# Design review: an antibody Fv against an HTH cro/C1-type domain-containing protein

One lysine stood out in the site on the target, an HTH cro/C1-type domain-containing protein. It lay near the end of a helix, where both chains of the starting antibody met it.

Target sequence: MDNHFVNTTEEEILNFYQNISKIVRNVRQKKGISQLDLALEIGIKSVAFYSNCESCRYGKHFNLEHLYKISKALDIDICSFFKYT

Starting design: VH: QVQLVESGGGVVRPGRSLRLSCAASGFTFSDYDYNWVRQAPGKGLEWVAYIRVDPRLKYYRDSVKGRFTISRDDSKNTLYLQMNSLRTEDTAVYYCARAKTLKDVFGNLFDIMDVWGLGTTVTVSS VL: DIVMTQSPLSLSVTPGEPASISCRSSQSLLSDDGLNLLDWYLQKPGHSPQLLIYLASERASGVPDRFSGSGSGTEYTLKISRVEAEDVGVYYCMQNLRYPLTFGQGTKLEIK

Co-folded model of the target and the binder:
Amino acid sequence: MDNHFVNTTEEEILNFYQNISKIVRNVRQKKGISQLDLALEIGIKSVAFYSNCESCRYGKHFNLEHLYKISKALDIDICSFFKYT
Amino acid sequence: QVQLVESGGGVVRPGRSLRLSCAASGFTFSDYDYNWVRQAPGKGLEWVAYIRVDPRLKYYRDSVKGRFTISRDDSKNTLYLQMNSLRTEDTAVYYCARAKTLKDVFGNLFDIMDVWGLGTTVTVSS
Amino acid sequence: DIVMTQSPLSLSVTPGEPASISCRSSQSLLSDDGLNLLDWYLQKPGHSPQLLIYLASERASGVPDRFSGSGSGTEYTLKISRVEAEDVGVYYCMQNLRYPLTFGQGTKLEIK
Repeated sequence: MDNHFVNTTEEEILNFYQNISKIVRNVRQKKGISQLDLALEIGIKSVAFYSNCESCRYGKHFNLEHLYKISKALDIDICSFFKYT
Repeated sequence: QVQLVESGGGVVRPGRSLRLSCAASGFTFSDYDYNWVRQAPGKGLEWVAYIRVDPRLKYYRDSVKGRFTISRDDSKNTLYLQMNSLRTEDTAVYYCARAKTLKDVFGNLFDIMDVWGLGTTVTVSS
Repeated sequence: DIVMTQSPLSLSVTPGEPASISCRSSQSLLSDDGLNLLDWYLQKPGHSPQLLIYLASERASGVPDRFSGSGSGTEYTLKISRVEAEDVGVYYCMQNLRYPLTFGQGTKLEIK
């Protein structure tokens, strides 16, 4: 029996990442930091890739390493990215 | 009843210090962010400082950076503003204000200053 | 810093007549999420400020429907459809897009 799998949908997983990205955007914008500046600070060489992660376009989303670096760059507890998920 | 009450204002000479307190009641203090906003006599409102639920996250207007420290003690339901090296231009009524985080129908975050205190007066004069 | 400019700075209105207050910002207040992060406050004589309008057009709890807000980007308006004696005070717009948060100069509303 399938007792090792949580029953989740692709839509549910997308919403999870979208909520995280919305928190990142809110904090970044409140601090007056552009997507380009934050991408450079965390070592993402393509601002287009960063933008796609922040909007969850084309199957892109932030991974844990991204969120850790973003939390340091924004000086915020990484757990804050999950507050509304 | 939801309430914020400031205290600790007074009359001091330039270069001295004061500590303002803002006591909260009627709601869960630890769930919110907080602002200090001031108003010089006969003048408009001026934002001073902001502290998030994560108290390491503090923001200040430039004219008070390095002199003022916002802090919170969630166990005492109290917000603080430590004001060092006071100047005559710091003379104002100081308000604390609760920041409530909300979501729109699409899940986008914003906040509002929905509850304000009564104000406490700080006068800095020779 | 985002500069907020209100006009007029003073307004004298006959009771029952409409009033309109303008607020301009030096930069667009439209967030990356498409929200107009402009709030309106009223400070009645001898009182602390109270929130009237948020997101440019949303009335705060307990605010009468004679108050309405509109605008987008850099231009915003607060309207009072019929001014009452209890509406006297100073009205402030505030941008809530980024730190430092900044207020307009205020518009004093009086009854003639």

All structures and outcomes here were computed, and none was confirmed by experiment. Numbering is sequential along each chain and follows no antibody scheme.

That lysine, target K30, formed a salt bridge with heavy-chain D111 and touched light-chain N96, R98 and Y99. CDR-L1 met target R25, R28 and Q29, CDR-H2 lay against target K31, I76 and D77, and CDR-H3 reached target Y84. Each variant was made from, and compared with, the working design, meaning the best so far.

## 1. Heavy-chain L57D

Heavy-chain L57 in CDR-H2 rested against target I76. The L57D variant's predicted affinity increased greatly, and it became the working design. The aspartate formed a salt bridge with target K31, while heavy-chain R52 took over the packing against target I76. A short acidic side chain probably suited this partly polar patch better than leucine.

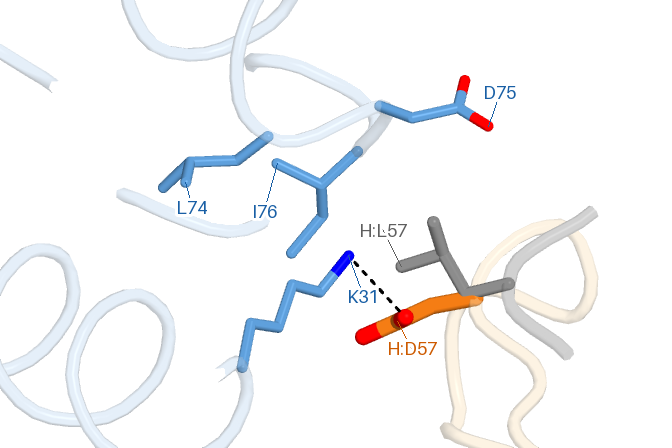
Heavy-chain L57D, with the old side chain gray, the new one orange, and target K31, L74, D75 and I76 blue. The close-ups each come from a single predicted structure, whose polar contacts are dashed; some don't hold up in repeat predictions, and the text doesn't count them.

## 2. Light-chain Y99I

Light-chain Y99 in CDR-L3 lay against target K30, and their backbones shared a hydrogen bond. With Y99I, predicted binding appeared sharply diminished, and the mutation was dropped. No reliable pose emerged. Branched isoleucine may have been a poor substitute for a flat ring beside the lysine.

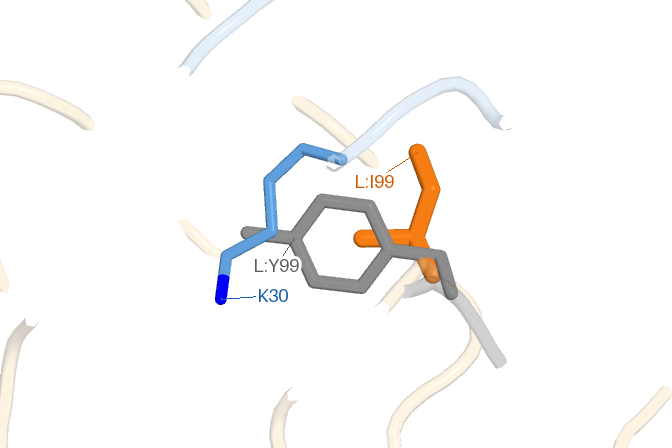
Light-chain Y99I beside target K30.

## 3. Light-chain N96E

Light-chain N96 made backbone and side-chain hydrogen bonds with target K30. The CDR-L3 mutation N96E left predicted binding about as it was and was not kept. Glutamate retained the backbone bond and formed a salt bridge with the lysine. The cost of desolvating the new charge may have offset any gain.

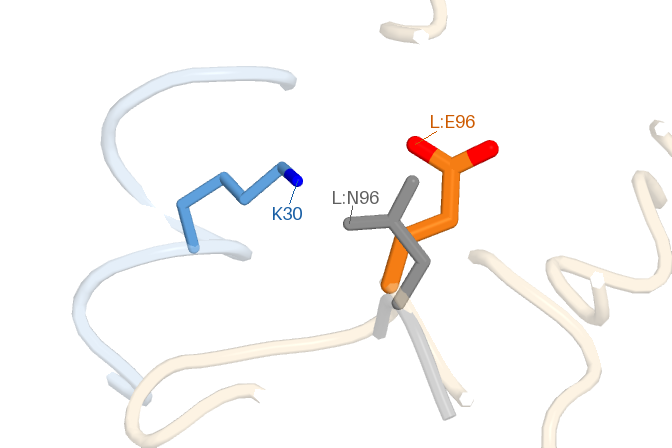
Light-chain N96E beside target K30.

## 4. Heavy-chain D54F/light-chain L97N

Heavy-chain D54 in CDR-H2 hydrogen-bonded to the backbone of target D77, despite their like charges, and light-chain L97 in CDR-L3 leaned on target Q29. The variant's predicted affinity decreased, and it was set aside. The asparagine hydrogen-bonded to target Q29, but the phenylalanine only grazed target C79 and S80. Heavy-chain D57 also lost its salt bridge. Lost polar contacts in CDR-H2 may have mattered, though either mutation could have been responsible.

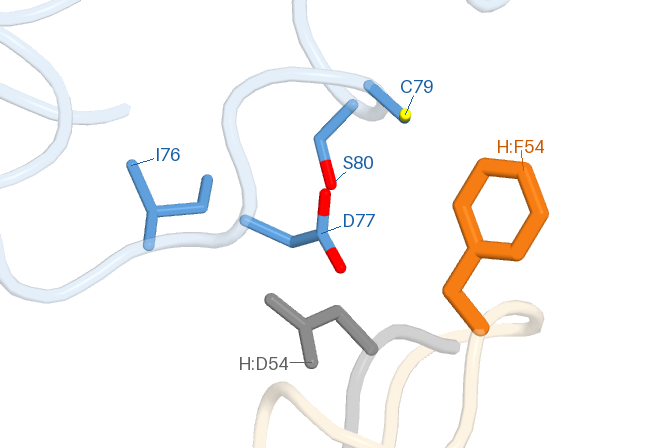
Heavy-chain D54F with target I76, D77, C79 and S80.

## 5. Light-chain N96Q

Glutamine replaced light-chain N96, a hydrogen-bonding partner of target K30. In its presence, modelled binding appeared essentially unaffected, so asparagine stayed. The glutamine scarcely reached the lysine, but heavy-chain Y59 and light-chain D32 gained hydrogen bonds to target K31 and Q29 respectively, perhaps compensating.

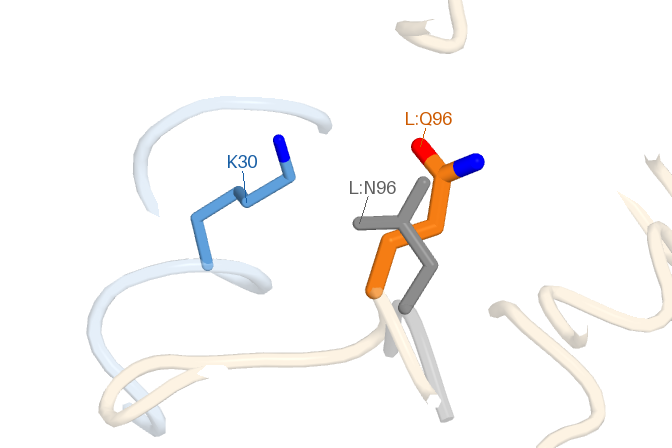
Light-chain N96Q beside target K30.

## 6. Light-chain R98H/Y99Q

Both original residues pressed against target K30, with the tyrosine also bonded to its backbone. These CDR-L3 mutations greatly weakened predicted binding and were discarded. The pose was too uncertain to interpret. Loss of the aromatic ring was a plausible cause, as in variant 2, but the histidine could have contributed.

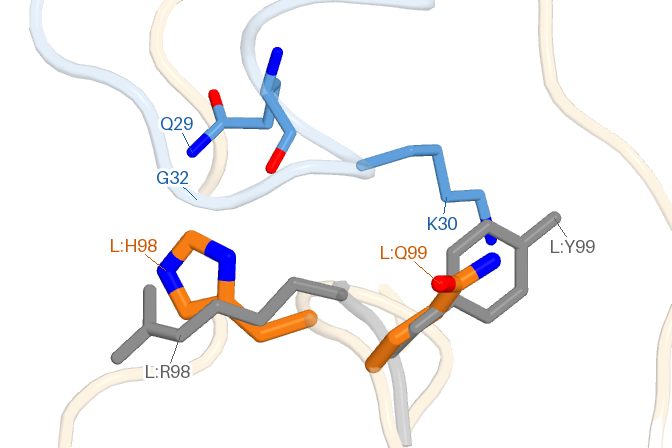
Light-chain R98H/Y99Q laid onto the earlier design's pose, with target Q29, K30 and G32.

## 7. Heavy-chain F106M/light-chain Y99L

Heavy-chain F106 in CDR-H3 only brushed target K22 in the working design, while light-chain Y99 held target K30. The variant's computed affinity fell steeply, and it was not kept. Leucine preserved the tyrosine's contacts, and methionine made a backbone hydrogen bond to target K22. However, the pose shifted, and the heavy chain lost packing against target I76 and Y84. The tyrosine may have helped orient the Fv, although the two mutations were not separated.

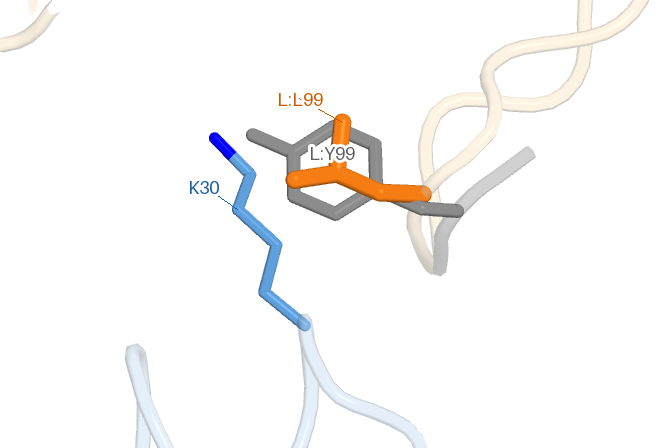
Light-chain Y99L beside target K30.

## 8. Heavy-chain D57R

Heavy-chain D57 formed the salt bridge with target K31. With D57R, predicted binding appeared greatly diminished, so aspartate stayed. The complex could not be modelled with confidence. A long, positive side chain beside the lysine probably brought repulsion or crowding.

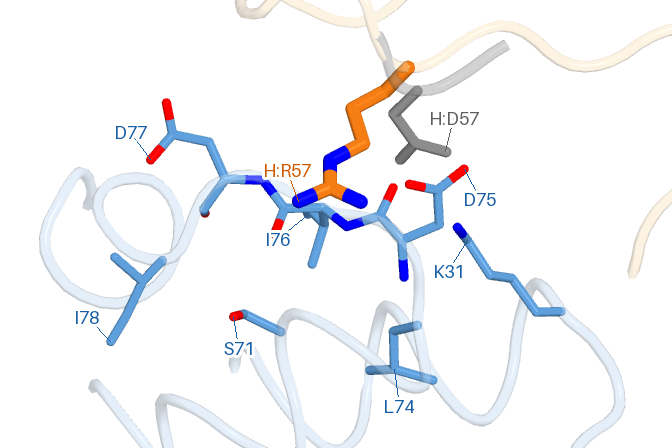
Heavy-chain D57R laid onto the earlier design's pose, with target residues including K31, D75, I76 and D77.

## 9. Heavy-chain V53I/light-chain L97N

Heavy-chain V53 skimmed target K83, and light-chain L97 rested on target Q29. This pair of CDR-H2 and CDR-L3 mutations weakened predicted binding and was dropped. Isoleucine packed against target K83, but asparagine hardly met target Q29 or K30. Heavy-chain D54 lost its bond to target D77, and heavy-chain D57 exchanged target K31 for I76 and S80. Light-chain L97N, shared with variant 4, was a suspect but was never tested alone.

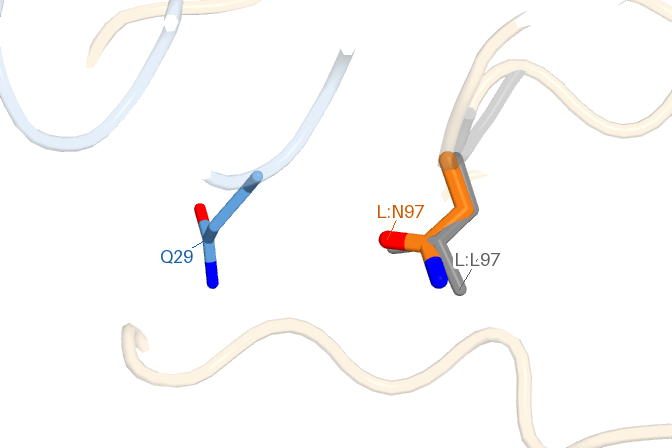
Light-chain L97N beside target Q29.

## 10. Heavy-chain T101V/K103R

Both original CDR-H3 residues lay against target Y84. The variant's predicted affinity increased, and it became the working design. Valine kept that packing, while arginine hydrogen-bonded to target N19 and the backbone of target Y84. Heavy-chain D33 and V53 also gained contacts with this tyrosine. Its fuller enclosure may have outweighed losses in CDR-H2, including the salt bridge to target K31. Neither mutation could be credited alone.

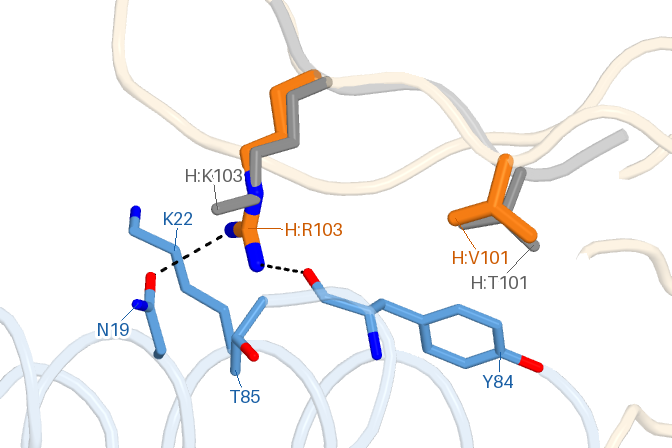
Heavy-chain T101V/K103R with target N19, K22, Y84 and T85.

## 11. Light-chain D33Q/L97V

Light-chain D33 in CDR-L1 formed a salt bridge with target R25, and light-chain L97 contacted target Q29. With these mutations, modelled binding appeared diminished, and neither was kept. Glutamine lay against target R25 and hydrogen-bonded to target Q29, while valine made only glancing contact. Neighbouring light-chain D32 lost contacts too. Removing the charge pair, shortening the leucine, or both could have explained the decline.

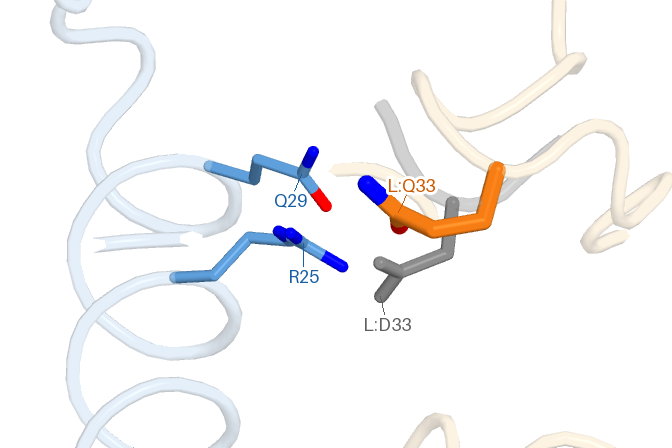
Light-chain D33Q with target R25 and Q29.

## 12. Heavy-chain F106L/light-chain E58K

Heavy-chain F106 grazed target K22, and light-chain E58 had no consistent target contact. These CDR-H3 and CDR-L2 mutations strengthened predicted binding and entered the working design. Leucine still only grazed target K22, and the new lysine found no stable partner on the target. The contacts did not explain the gain.

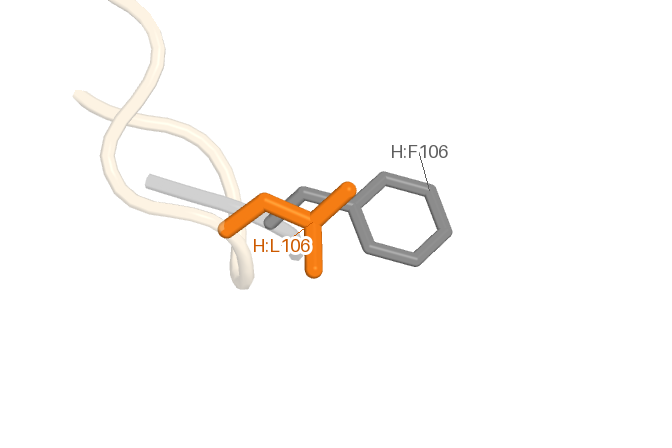
Heavy-chain F106L, with no target residue close enough to draw.

## 13. Heavy-chain R52Q

Heavy-chain R52 in CDR-H2 lightly touched target N26, V27, K30 and Y84. The R52Q variant's predicted affinity decreased, so arginine stayed. Yet glutamine hydrogen-bonded to target S80 and Y84 and packed against the latter. These added contacts left the decline unexplained, though arginine's charge or reach may have mattered.

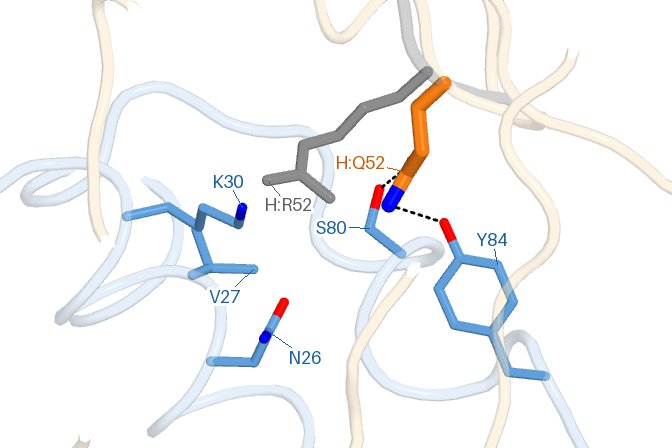
Heavy-chain R52Q with target N26, V27, K30, S80 and Y84.

## 14. Heavy-chain R56G/light-chain S31N

Heavy-chain R56 in CDR-H2 lay against target D77 in a salt bridge, and light-chain S31 in CDR-L1 brushed target Q29. With both mutations, predicted binding appeared enhanced, and they were carried forward. Glycine made no lasting target contact, and asparagine remained peripheral. However, heavy-chain P55 settled against target D77, while heavy-chain D54 escaped that residue's like charge and gained a backbone hydrogen bond to target K83. Glycine may have let the loop rearrange, though its effect was not isolated.

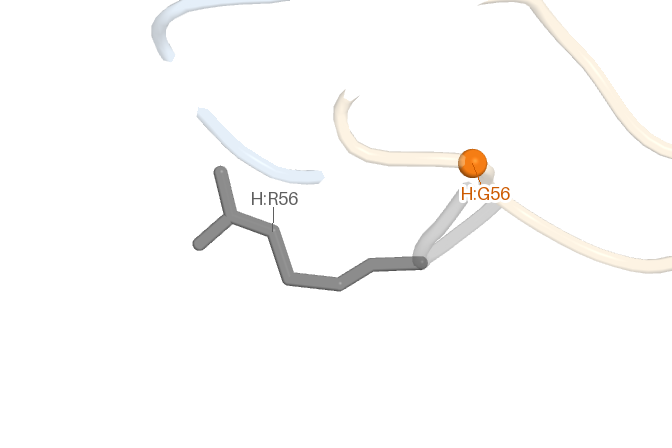
Heavy-chain R56G, with the old binder laid onto the new pose and no target residue close enough to draw.

## 15. Heavy-chain P55L/D57L

Heavy-chain P55 rested on target D77. Heavy-chain D57 by now touched target I76 and hydrogen-bonded to target S80 and the target D77 backbone. These CDR-H2 mutations greatly weakened predicted binding and were rejected. Heavy-chain L55 made no stable target contact, and heavy-chain L57 merely skimmed target K31 and I76. Losing the aspartate's hydrogen bonds probably hurt, consistent with variant 1, and the proline may also have shaped the loop.

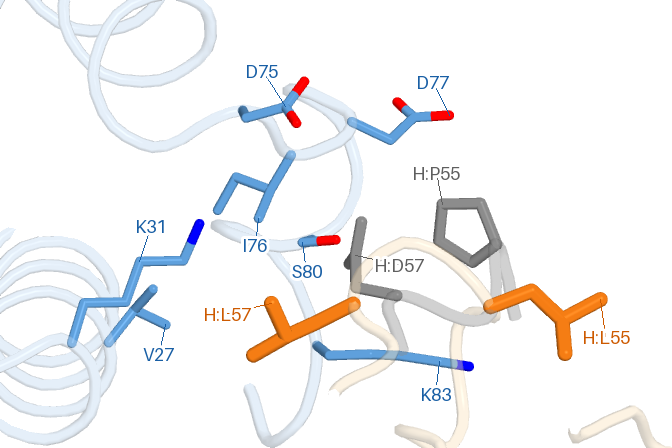
Heavy-chain P55L/D57L with target residues including K31, I76, D77 and S80.

## The final design

Variant 14 was the best overall, with far stronger predicted binding than the start. It carried heavy-chain R56G/L57D/T101V/K103R/F106L and light-chain S31N/E58K.

Final design: VH: QVQLVESGGGVVRPGRSLRLSCAASGFTFSDYDYNWVRQAPGKGLEWVAYIRVDPGDKYYRDSVKGRFTISRDDSKNTLYLQMNSLRTEDTAVYYCARAKVLRDVLGNLFDIMDVWGLGTTVTVSS VL: DIVMTQSPLSLSVTPGEPASISCRSSQSLLNDDGLNLLDWYLQKPGHSPQLLIYLASKRASGVPDRFSGSGSGTEYTLKISRVEAEDVGVYYCMQNLRYPLTFGQGTKLEIK

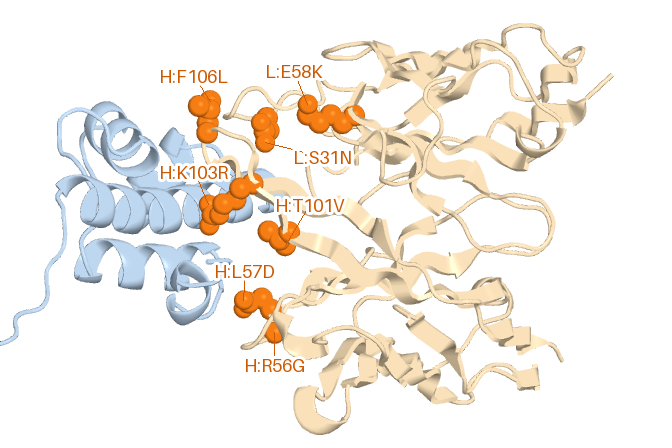
The final complex, with the target pale blue, the binder pale orange, and side chains that differ from the start as orange spheres.

## What the target wanted from a binder

Around target K30, the predictions favored keeping tyrosine at light-chain 99, since every variant lacking it fared far worse. Light-chain 96 tolerated asparagine, glutamate or glutamine. Aspartates at heavy-chain 111 and light-chain 32 and 33 paired with target K30, R28 and R25 respectively.

Near target I76, D77 and S80, the clearest preference was aspartate at heavy-chain 57, over leucine or arginine. Around target Y84, the favored design combined packing from heavy-chain V53 and V101 with hydrogen bonds from heavy-chain D33, R52 and R103. Hydrophobic heavy-chain L109 covered target I23 and N26. Apart from heavy-chain L57D, every retained mutation was supported only as half of a pair.

The predictions argued against heavy-chain R52Q and, less certainly, against replacing light-chain L97 or neutralizing light-chain D33. An added hydrogen bond or salt bridge was not, by itself, a dependable sign of better predicted binding.